A nanobody against a Paenibacillus DUF4279 protein

The starting design is a 125-residue nanobody that meets its target, a DUF4279 domain-containing protein from Paenibacillus, with all three CDR loops. The structures and binding effects described here are all computed, and none is measured in a laboratory.

Target: MEKTSIIARFKIYADDFSIDDVSNVLQKDPSDFTIKGQQGKFTVAKETSWNIYTPMSESLDVNQQLGELLSILRPKKVQLLELKDKYQLNYLFSIIIKIKNNQTPAIYFEHDIIEFAHDIKAEFDIDLYVS

Starting design: QVQLQESGGGLVQAGGSLRLSCAASGRTNTVISMGWFRQAPGKEREFVATINFLDDSTYYTDSVKGRFTISRDNAKNTVYLQMNSLKPDDTAVYYCAAGFALPPYVDYETDYKYWGQGTQVTVSS

A model of the two together, with the target as the first chain:
Amino acid sequence: MEKTSIIARFKIYADDFSIDDVSNVLQKDPSDFTIKGQQGKFTVAKETSWNIYTPMSESLDVNQQLGELLSILRPKKVQLLELKDKYQLNYLFSIIIKIKNNQTPAIYFEHDIIEFAHDIKAEFDIDLYVS
Amino acid sequence: QVQLQESGGGLVQAGGSLRLSCAASGRTNTVISMGWFRQAPGKEREFVATINFLDDSTYYTDSVKGRFTISRDNAKNTVYLQMNSLKPDDTAVYYCAAGFALPPYVDYETDYKYWGQGTQVTVSS
Repeated sequence: MEKTSIIARFKIYADDFSIDDVSNVLQKDPSDFTIKGQQGKFTVAKETSWNIYTPMSESLDVNQQLGELLSILRPKKVQLLELKDKYQLNYLFSIIIKIKNNQTPAIYFEHDIIEFAHDIKAEFDIDLYVS
Repeated sequence: QVQLQESGGGLVQAGGSLRLSCAASGRTNTVISMGWFRQAPGKEREFVATINFLDDSTYYTDSVKGRFTISRDNAKNTVYLQMNSLKPDDTAVYYCAAGFALPPYVDYETDYKYWGQGTQVTVSS
């Protein structure tokens, strides 16, 4: 039952920006968000962020999840560039992997996601959770 | 698209135990964490405990450490909160919440997109 699973996340972050403005301009509600200075029991938020995630799915191909994000984001490229200039935003693609039974996926990036990330100046992050 | 239903609340004497359950249904693969918040009368809702589905790590607010245990049954999409050594100060409405709360920000309400309706826990002296 427990198999290696993958989530892809697109994160927009900076010191300060309007969550509502980003949502309105992109015509997309975030999966979650954080406001810089938001105080929790364990830490204080160091940045404001706006996030969307793919559903967790059993997959050994990270490009399936990245492609799902790309289908949402590619039509909004102009808006992403405008928002980046307006708020000095940072863009990040995260691949979050739950590794089970030492079965690791192939982690590689296809040309279309590389090109899109380059065009919006996004970075990549990979988080591995081995249990 | 995820529905959360709490159960197991009730009245209990101080020093007693209760087990809360939260059953998730719908598109449950759209969340990777589930936890509990509580709201006492006249107070703001506060974080109690959460479990991260990626590695089964658990986190607790200080006032419940050693007394409360969060666990899950993946086959039933259910999360449990075992509450032992209950105190009158534990009296509250307990809410199940689910979302993408990742370390170190596991207690931020805005990271939990889905919420239950709450179950009352009353601890009498």

Numbering runs sequentially along each chain. The binder's CDR3 lies along the target's strand at Asp32 to Thr34 and its loop from Gln38 to Ala45. CDR1 meets target Pro55 and Met56, while CDR2 reaches target Lys98 and Tyr129. Each mutant is made from, and compared with, the working design, meaning the best so far.

Q: Any predicted binding penalty from D55S+P104R?

A: Yes, a large one. Before the change, binder Asp55 rests on target Tyr129 and binder Pro104 on target Thr43; afterwards, the complex cannot be placed reliably. Losing proline's rigidity may unsettle CDR3, but either replacement could be responsible.

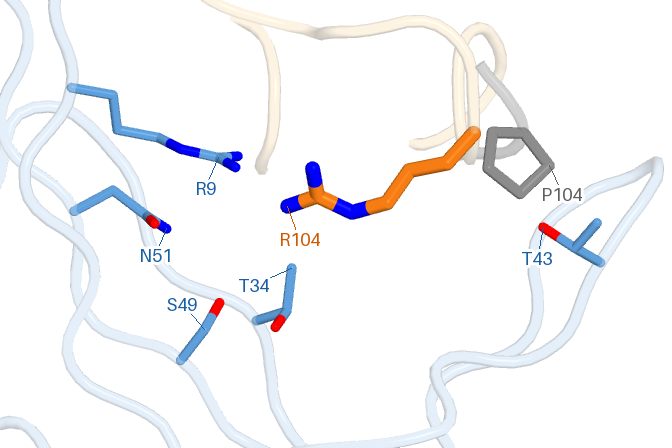
P104R near target Thr34 and Thr43, with the old side chain gray, the new one orange and target residues blue. These views use one predicted model apiece and draw its polar contacts as dashes; the discussion ignores those that don't recur across predictions.

Q: Would F100K be expected to hurt how the binder sticks to the target?

A: Yes, it is predicted to hurt badly. Binder Phe100 lies against target Ile7 and Tyr53, and the lysine mutant has no dependable docked position. A charged, flexible chain probably suits this hydrophobic patch poorly.

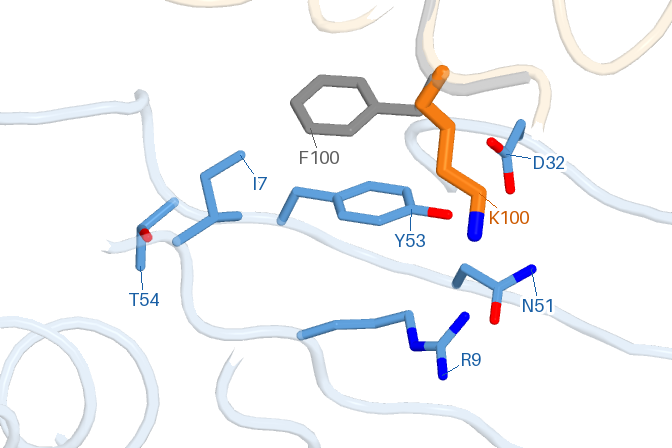
F100K, laid onto the earlier design's pose, near target Ile7 and Tyr53.

Q: Does I32Q compromise modelled binding?

A: Yes, severely. Binder Ile32 touches target Met56, whereas glutamine leaves the binding arrangement uncertain. A polar amide is plausibly a poor partner for methionine.

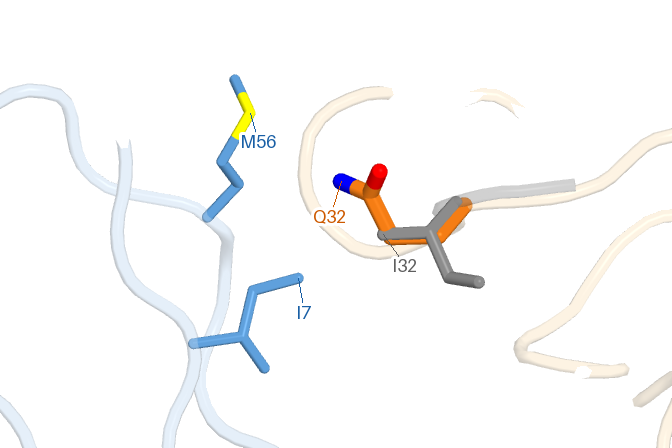
I32Q beside target Ile7 and Met56.

Q: How does I32W+T110S alter the predicted interaction?

A: It is enhanced, and this mutant becomes the working design. Binder Trp32 extends the contact from target Met56 to Ile7 and Tyr53. Binder Ser110, like threonine, sits against target Phe33 and hydrogen-bonds to its backbone. Elsewhere, binder Arg72 gains a salt bridge to target Glu2, and binder Phe100 trades target Ile7 for Ser31. Neither replacement can be credited alone.

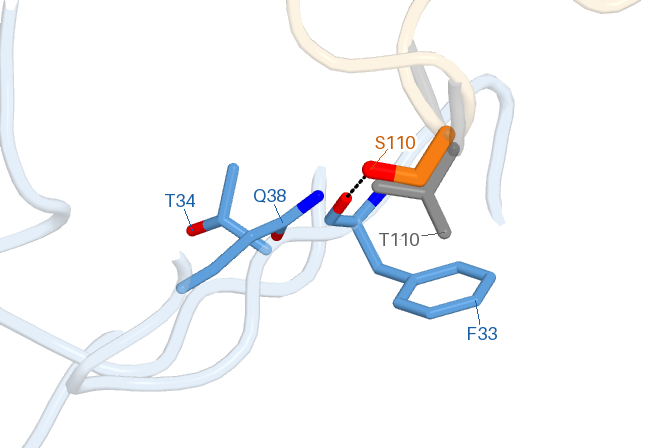
T110S beside target Phe33, Thr34 and Gln38.

Q: Is D107E likely to hurt the interaction?

A: Yes, the predicted loss is large. Binder Glu107 keeps aspartate's contacts with target Gly40, Lys41 and Phe42 and adds a hydrogen bond to the Phe42 backbone. Binder Asp62 even gains a salt bridge to target Lys41. These contacts do not explain the loss.

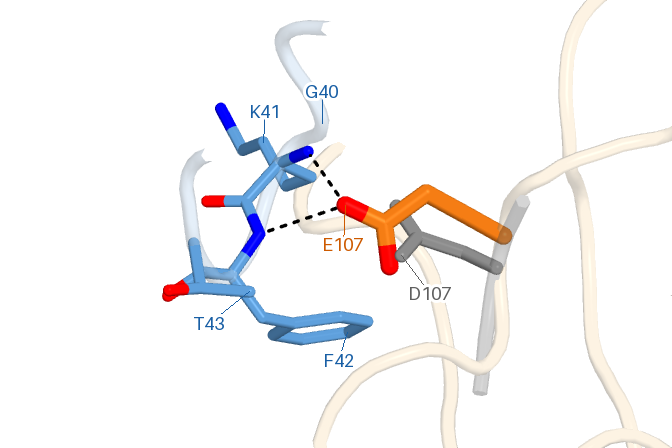
D107E against target Gly40, Lys41 and Phe42.

Q: What is the computed effect of D111Q on recognition of the target?

A: Recognition improves in the model, and Gln111 joins the working design. Binder Asp111 sits near the like-charged target Asp32. Neutral glutamine rests against that residue and hydrogen-bonds to the target's Phe33 backbone, while binder Tyr105 gains contact with target Thr34 and Ala45. Relief of repulsion probably lets CDR3 settle more closely.

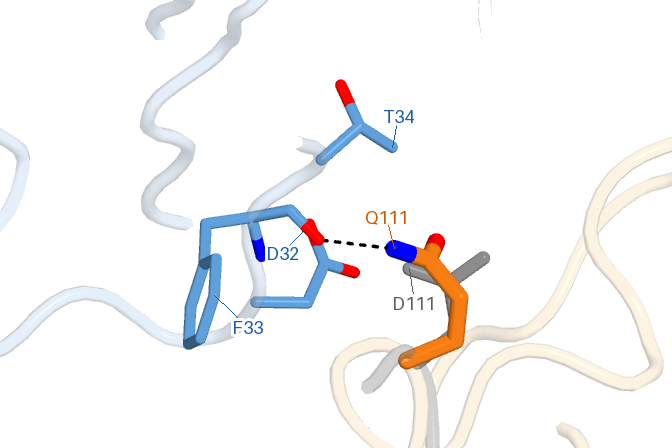
D111Q beside target Asp32, Phe33 and Thr34.

Q: Any predicted binding penalty from T30S?

A: None, and no bonus either, so Thr30 stays. The binder's threonine leans on target Pro55, which serine only grazes. The lost methyl group seems to matter little.

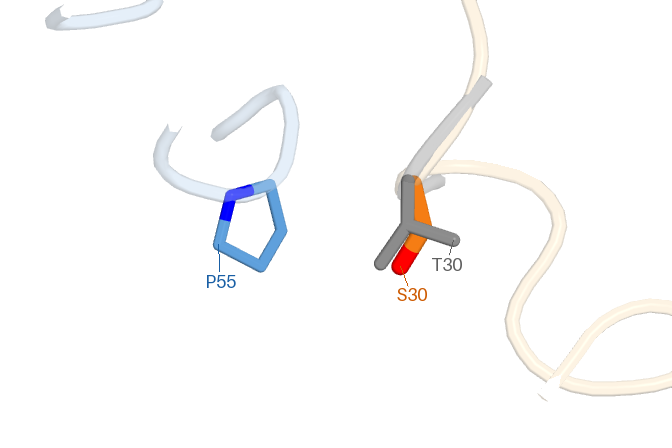
T30S next to target Pro55.

Q: Would F100M+Y108T be expected to hurt how the binder sticks?

A: Yes, it is predicted to hurt. Binder Met100 keeps target Tyr53 but exchanges Ile7 for Ser31. Binder Tyr108 nestles against target Gln38, Gly40 and Ala45, hydrogen-bonding to their backbones and that of Thr43; threonine retains only a contact with Gln38. Two aromatic rings go at once, so the cost cannot be divided between them.

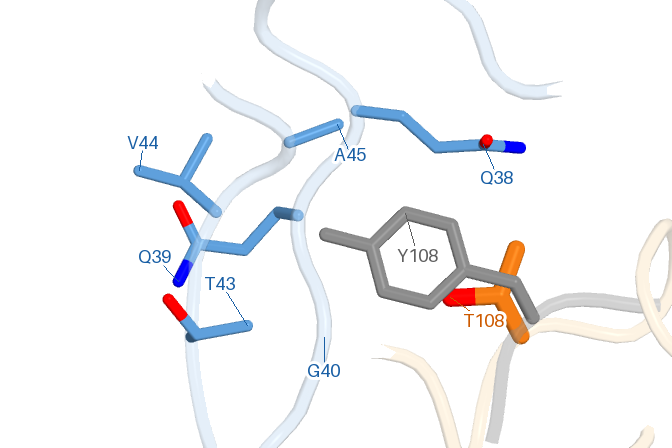
Y108T at the target loop from Gln38 to Ala45.

Q: Does Y105E compromise modelled binding?

A: No, it roughly matches the working design, which keeps Tyr105. The binder's tyrosine covers target Thr34, Thr43 and Ala45 and hydrogen-bonds to the Lys46 backbone. Glutamate holds only Thr43, suggesting that the other contacts are dispensable or offset by small shifts nearby.

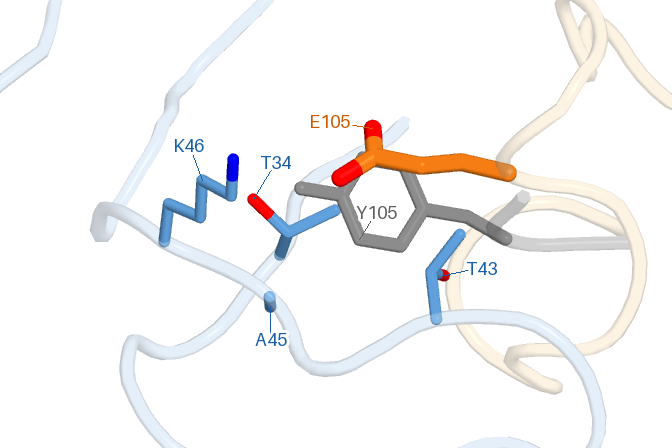
Y105E near target Thr34, Thr43, Ala45 and Lys46.

Q: How does Y108A alter the predicted interaction?

A: It is greatly diminished. With alanine in place of the binder tyrosine that fills the target loop around Gln38, Gly40 and Ala45, no trustworthy complex emerges. This suggests that the large side chain anchors CDR3.

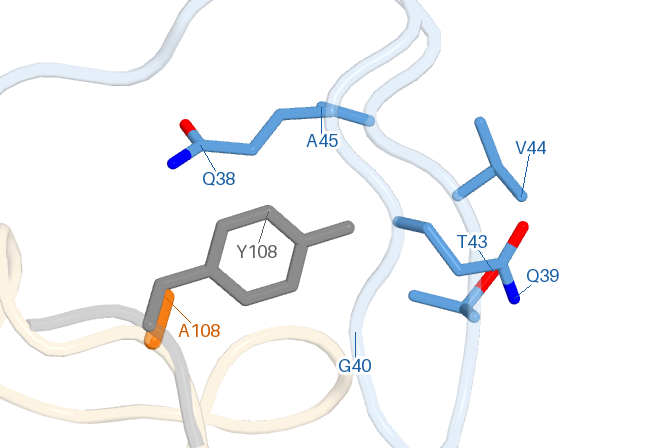
Y108A at target Gln38, Gly40, Thr43 and Ala45.

Q: Is W32I likely to hurt the interaction?

A: No, it is predicted to help, and Ile32 returns to the working design. Binder Trp32 by now touches target Ser5, Ile7, Met56 and Lys98; isoleucine keeps just the hydrophobic pair, Ile7 and Met56. A compact nonpolar side chain apparently fits better, which hints that the earlier I32W+T110S gain owed more to serine, although T110S is not tested alone.

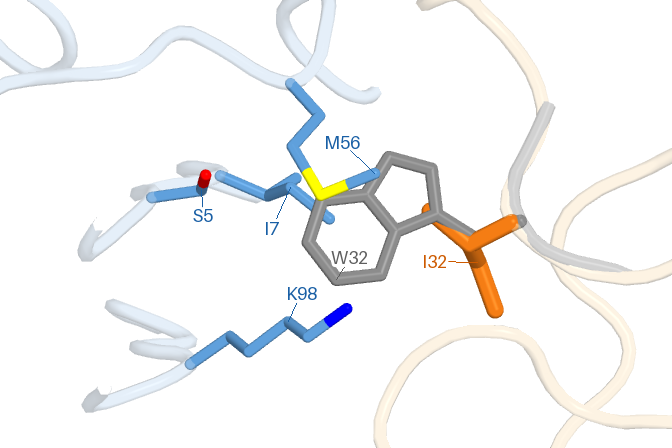
W32I among target Ser5, Ile7, Met56 and Lys98.

Q: What is the computed effect of Y108F on recognition?

A: Predicted recognition is essentially the same, and Tyr108 stays. Binder Phe108 loses tyrosine's hydrogen bonds but still lies against target Gln38, Gly40 and Ala45, adding Gln39. Set beside the alanine result, this suggests the ring matters more than the hydroxyl.

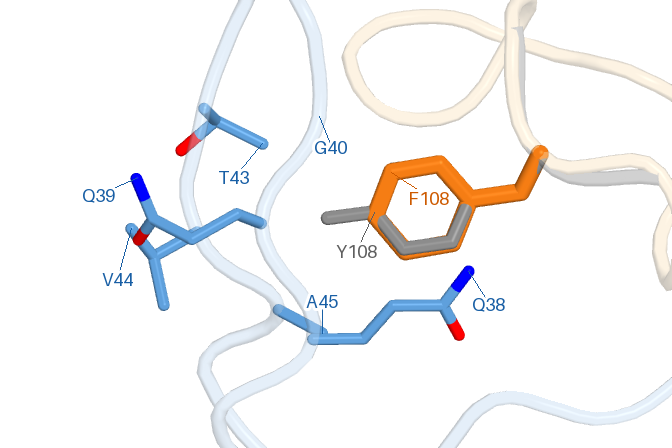
Y108F against target Gln38, Gln39, Gly40 and Ala45.

Q: Any predicted binding penalty from F100K in the present working design?

A: Yes, a clear one, though smaller than before. Binder Lys100 keeps phenylalanine's contact with target Tyr53 but loses Ile7. The replacements adopted since may help hold the complex together, yet lysine again seems to cover this patch poorly.

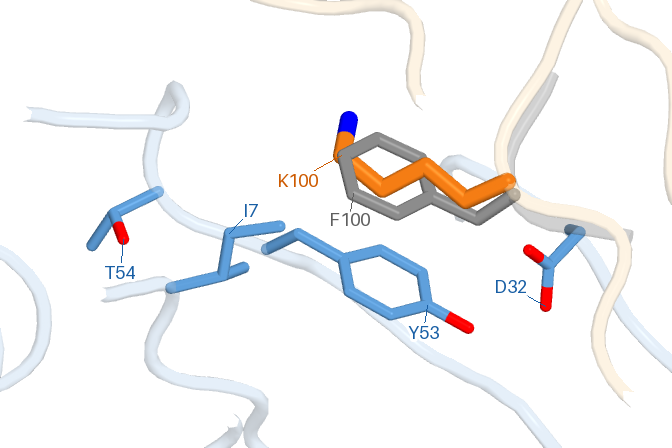
F100K near target Ile7, Asp32 and Tyr53.

Q: Would R27S be expected to hurt how the binder sticks?

A: No, it likely has no real effect, and Arg27 is retained. The binder's arginine only brushes target Pro55 and serine makes no lasting contact, so there is probably little to lose at this edge.

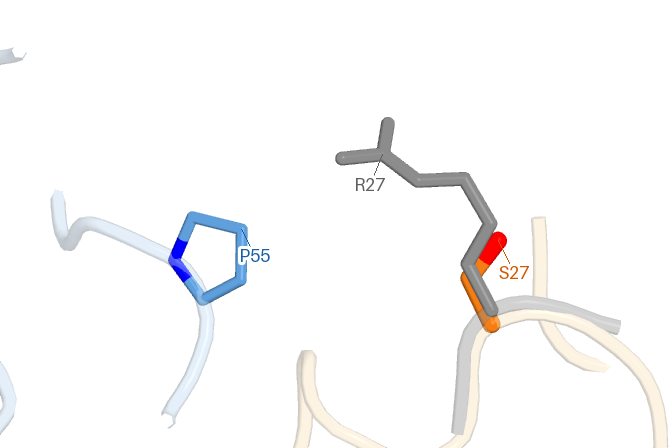
R27S near target Pro55.

Q: Does L54Y compromise modelled binding?

A: Yes, it does. Binder Leu54 rests on target Tyr129, and tyrosine additionally reaches Ile7, Ile96 and Lys98. However, binder Ile32 loses target Met56 and binder Asp55 loses target Tyr129. The larger ring may win its contacts by displacing its neighbours.

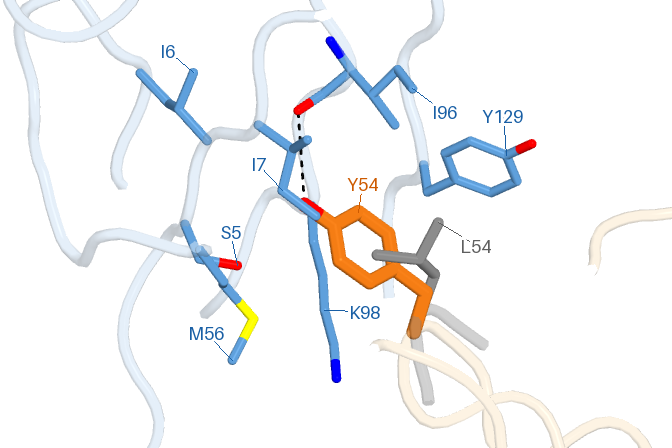
L54Y among target Ile7, Ile96, Lys98 and Tyr129.

Q: How does Y105D alter the predicted interaction?

A: It is sharply diminished. Binder Asp105 scarcely reaches target Thr34 and Thr43 and loses tyrosine's contacts with Ala45 and Lys46. Since glutamate is tolerated, charge alone is an unlikely cause; aspartate may be too short to lie against Thr43.

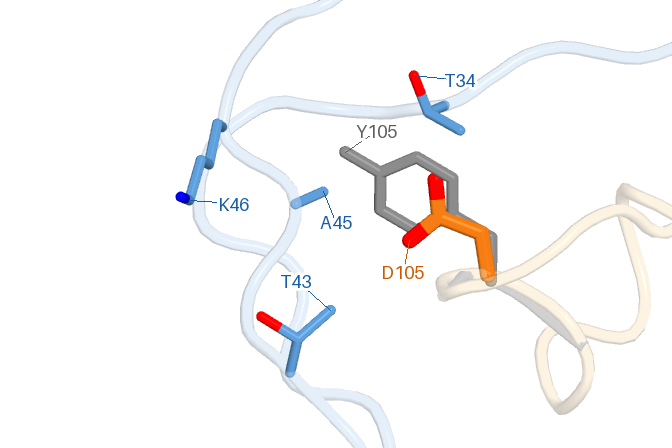
Y105D near target Thr34, Thr43, Ala45 and Lys46.

Q: Is Y59D likely to hurt the interaction?

A: No, predicted binding stays about the same, and Tyr59 remains. Either side chain at this binder position only skims target Phe42, which probably explains the tolerance.

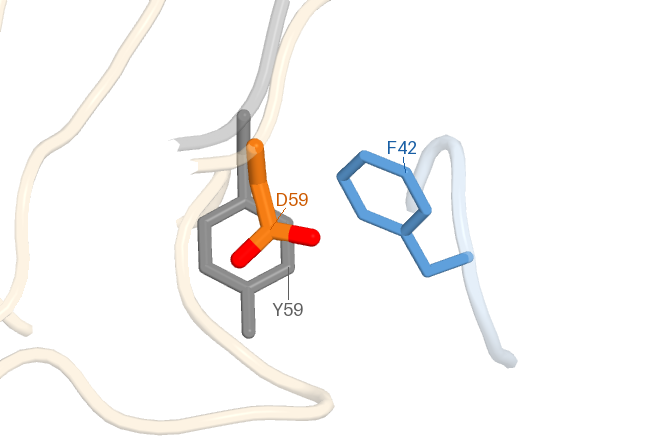
Y59D near target Phe42.

The best design overall is the starting nanobody with T110S+D111Q. It has a confidently modelled interface and is predicted to bind far better than the start.

Final design: QVQLQESGGGLVQAGGSLRLSCAASGRTNTVISMGWFRQAPGKEREFVATINFLDDSTYYTDSVKGRFTISRDNAKNTVYLQMNSLKPDDTAVYYCAAGFALPPYVDYESQYKYWGQGTQVTVSS

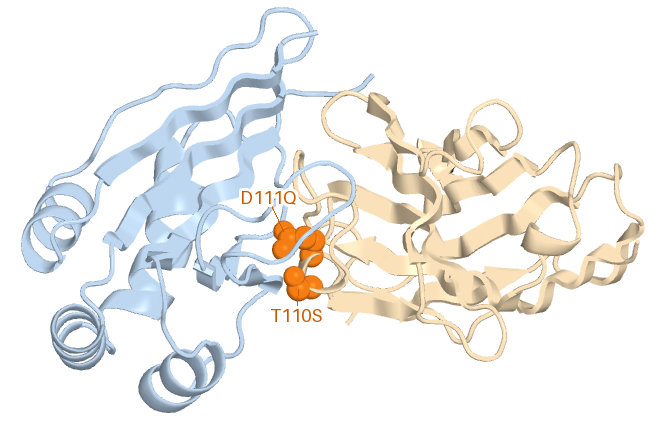
The final complex, with the target pale blue, the binder pale orange and the side chains that differ from the start as orange spheres.

Against this target, the predictions favor a binder anchored by CDR3. That means an aromatic ring at binder position 108 to fill the target loop from Gln38 to Ala45, phenylalanine at 100 over target Ile7 and Tyr53, and aspartate at 107 beside target Gly40 to Phe42. Binder position 105 accepts tyrosine or glutamate against target Thr43. Serine at 110 and neutral glutamine at 111 supply hydrogen bonds to the target's Phe33 backbone. Outside CDR3, they favor compact hydrophobic side chains: isoleucine at binder position 32 against target Ile7 and Met56, and leucine at 54 against target Tyr129. Binder positions 27, 30 and 59 tolerate the replacements tried.

The predictions disfavor a negative charge facing target Asp32 and, in the binder, glutamine at 32, lysine at 100, aspartate at 105, glutamate at 107, alanine at 108 and the pair D55S+P104R. They also caution against extra bulk at 32 or 54, where touching more of the target does not bring better predicted binding.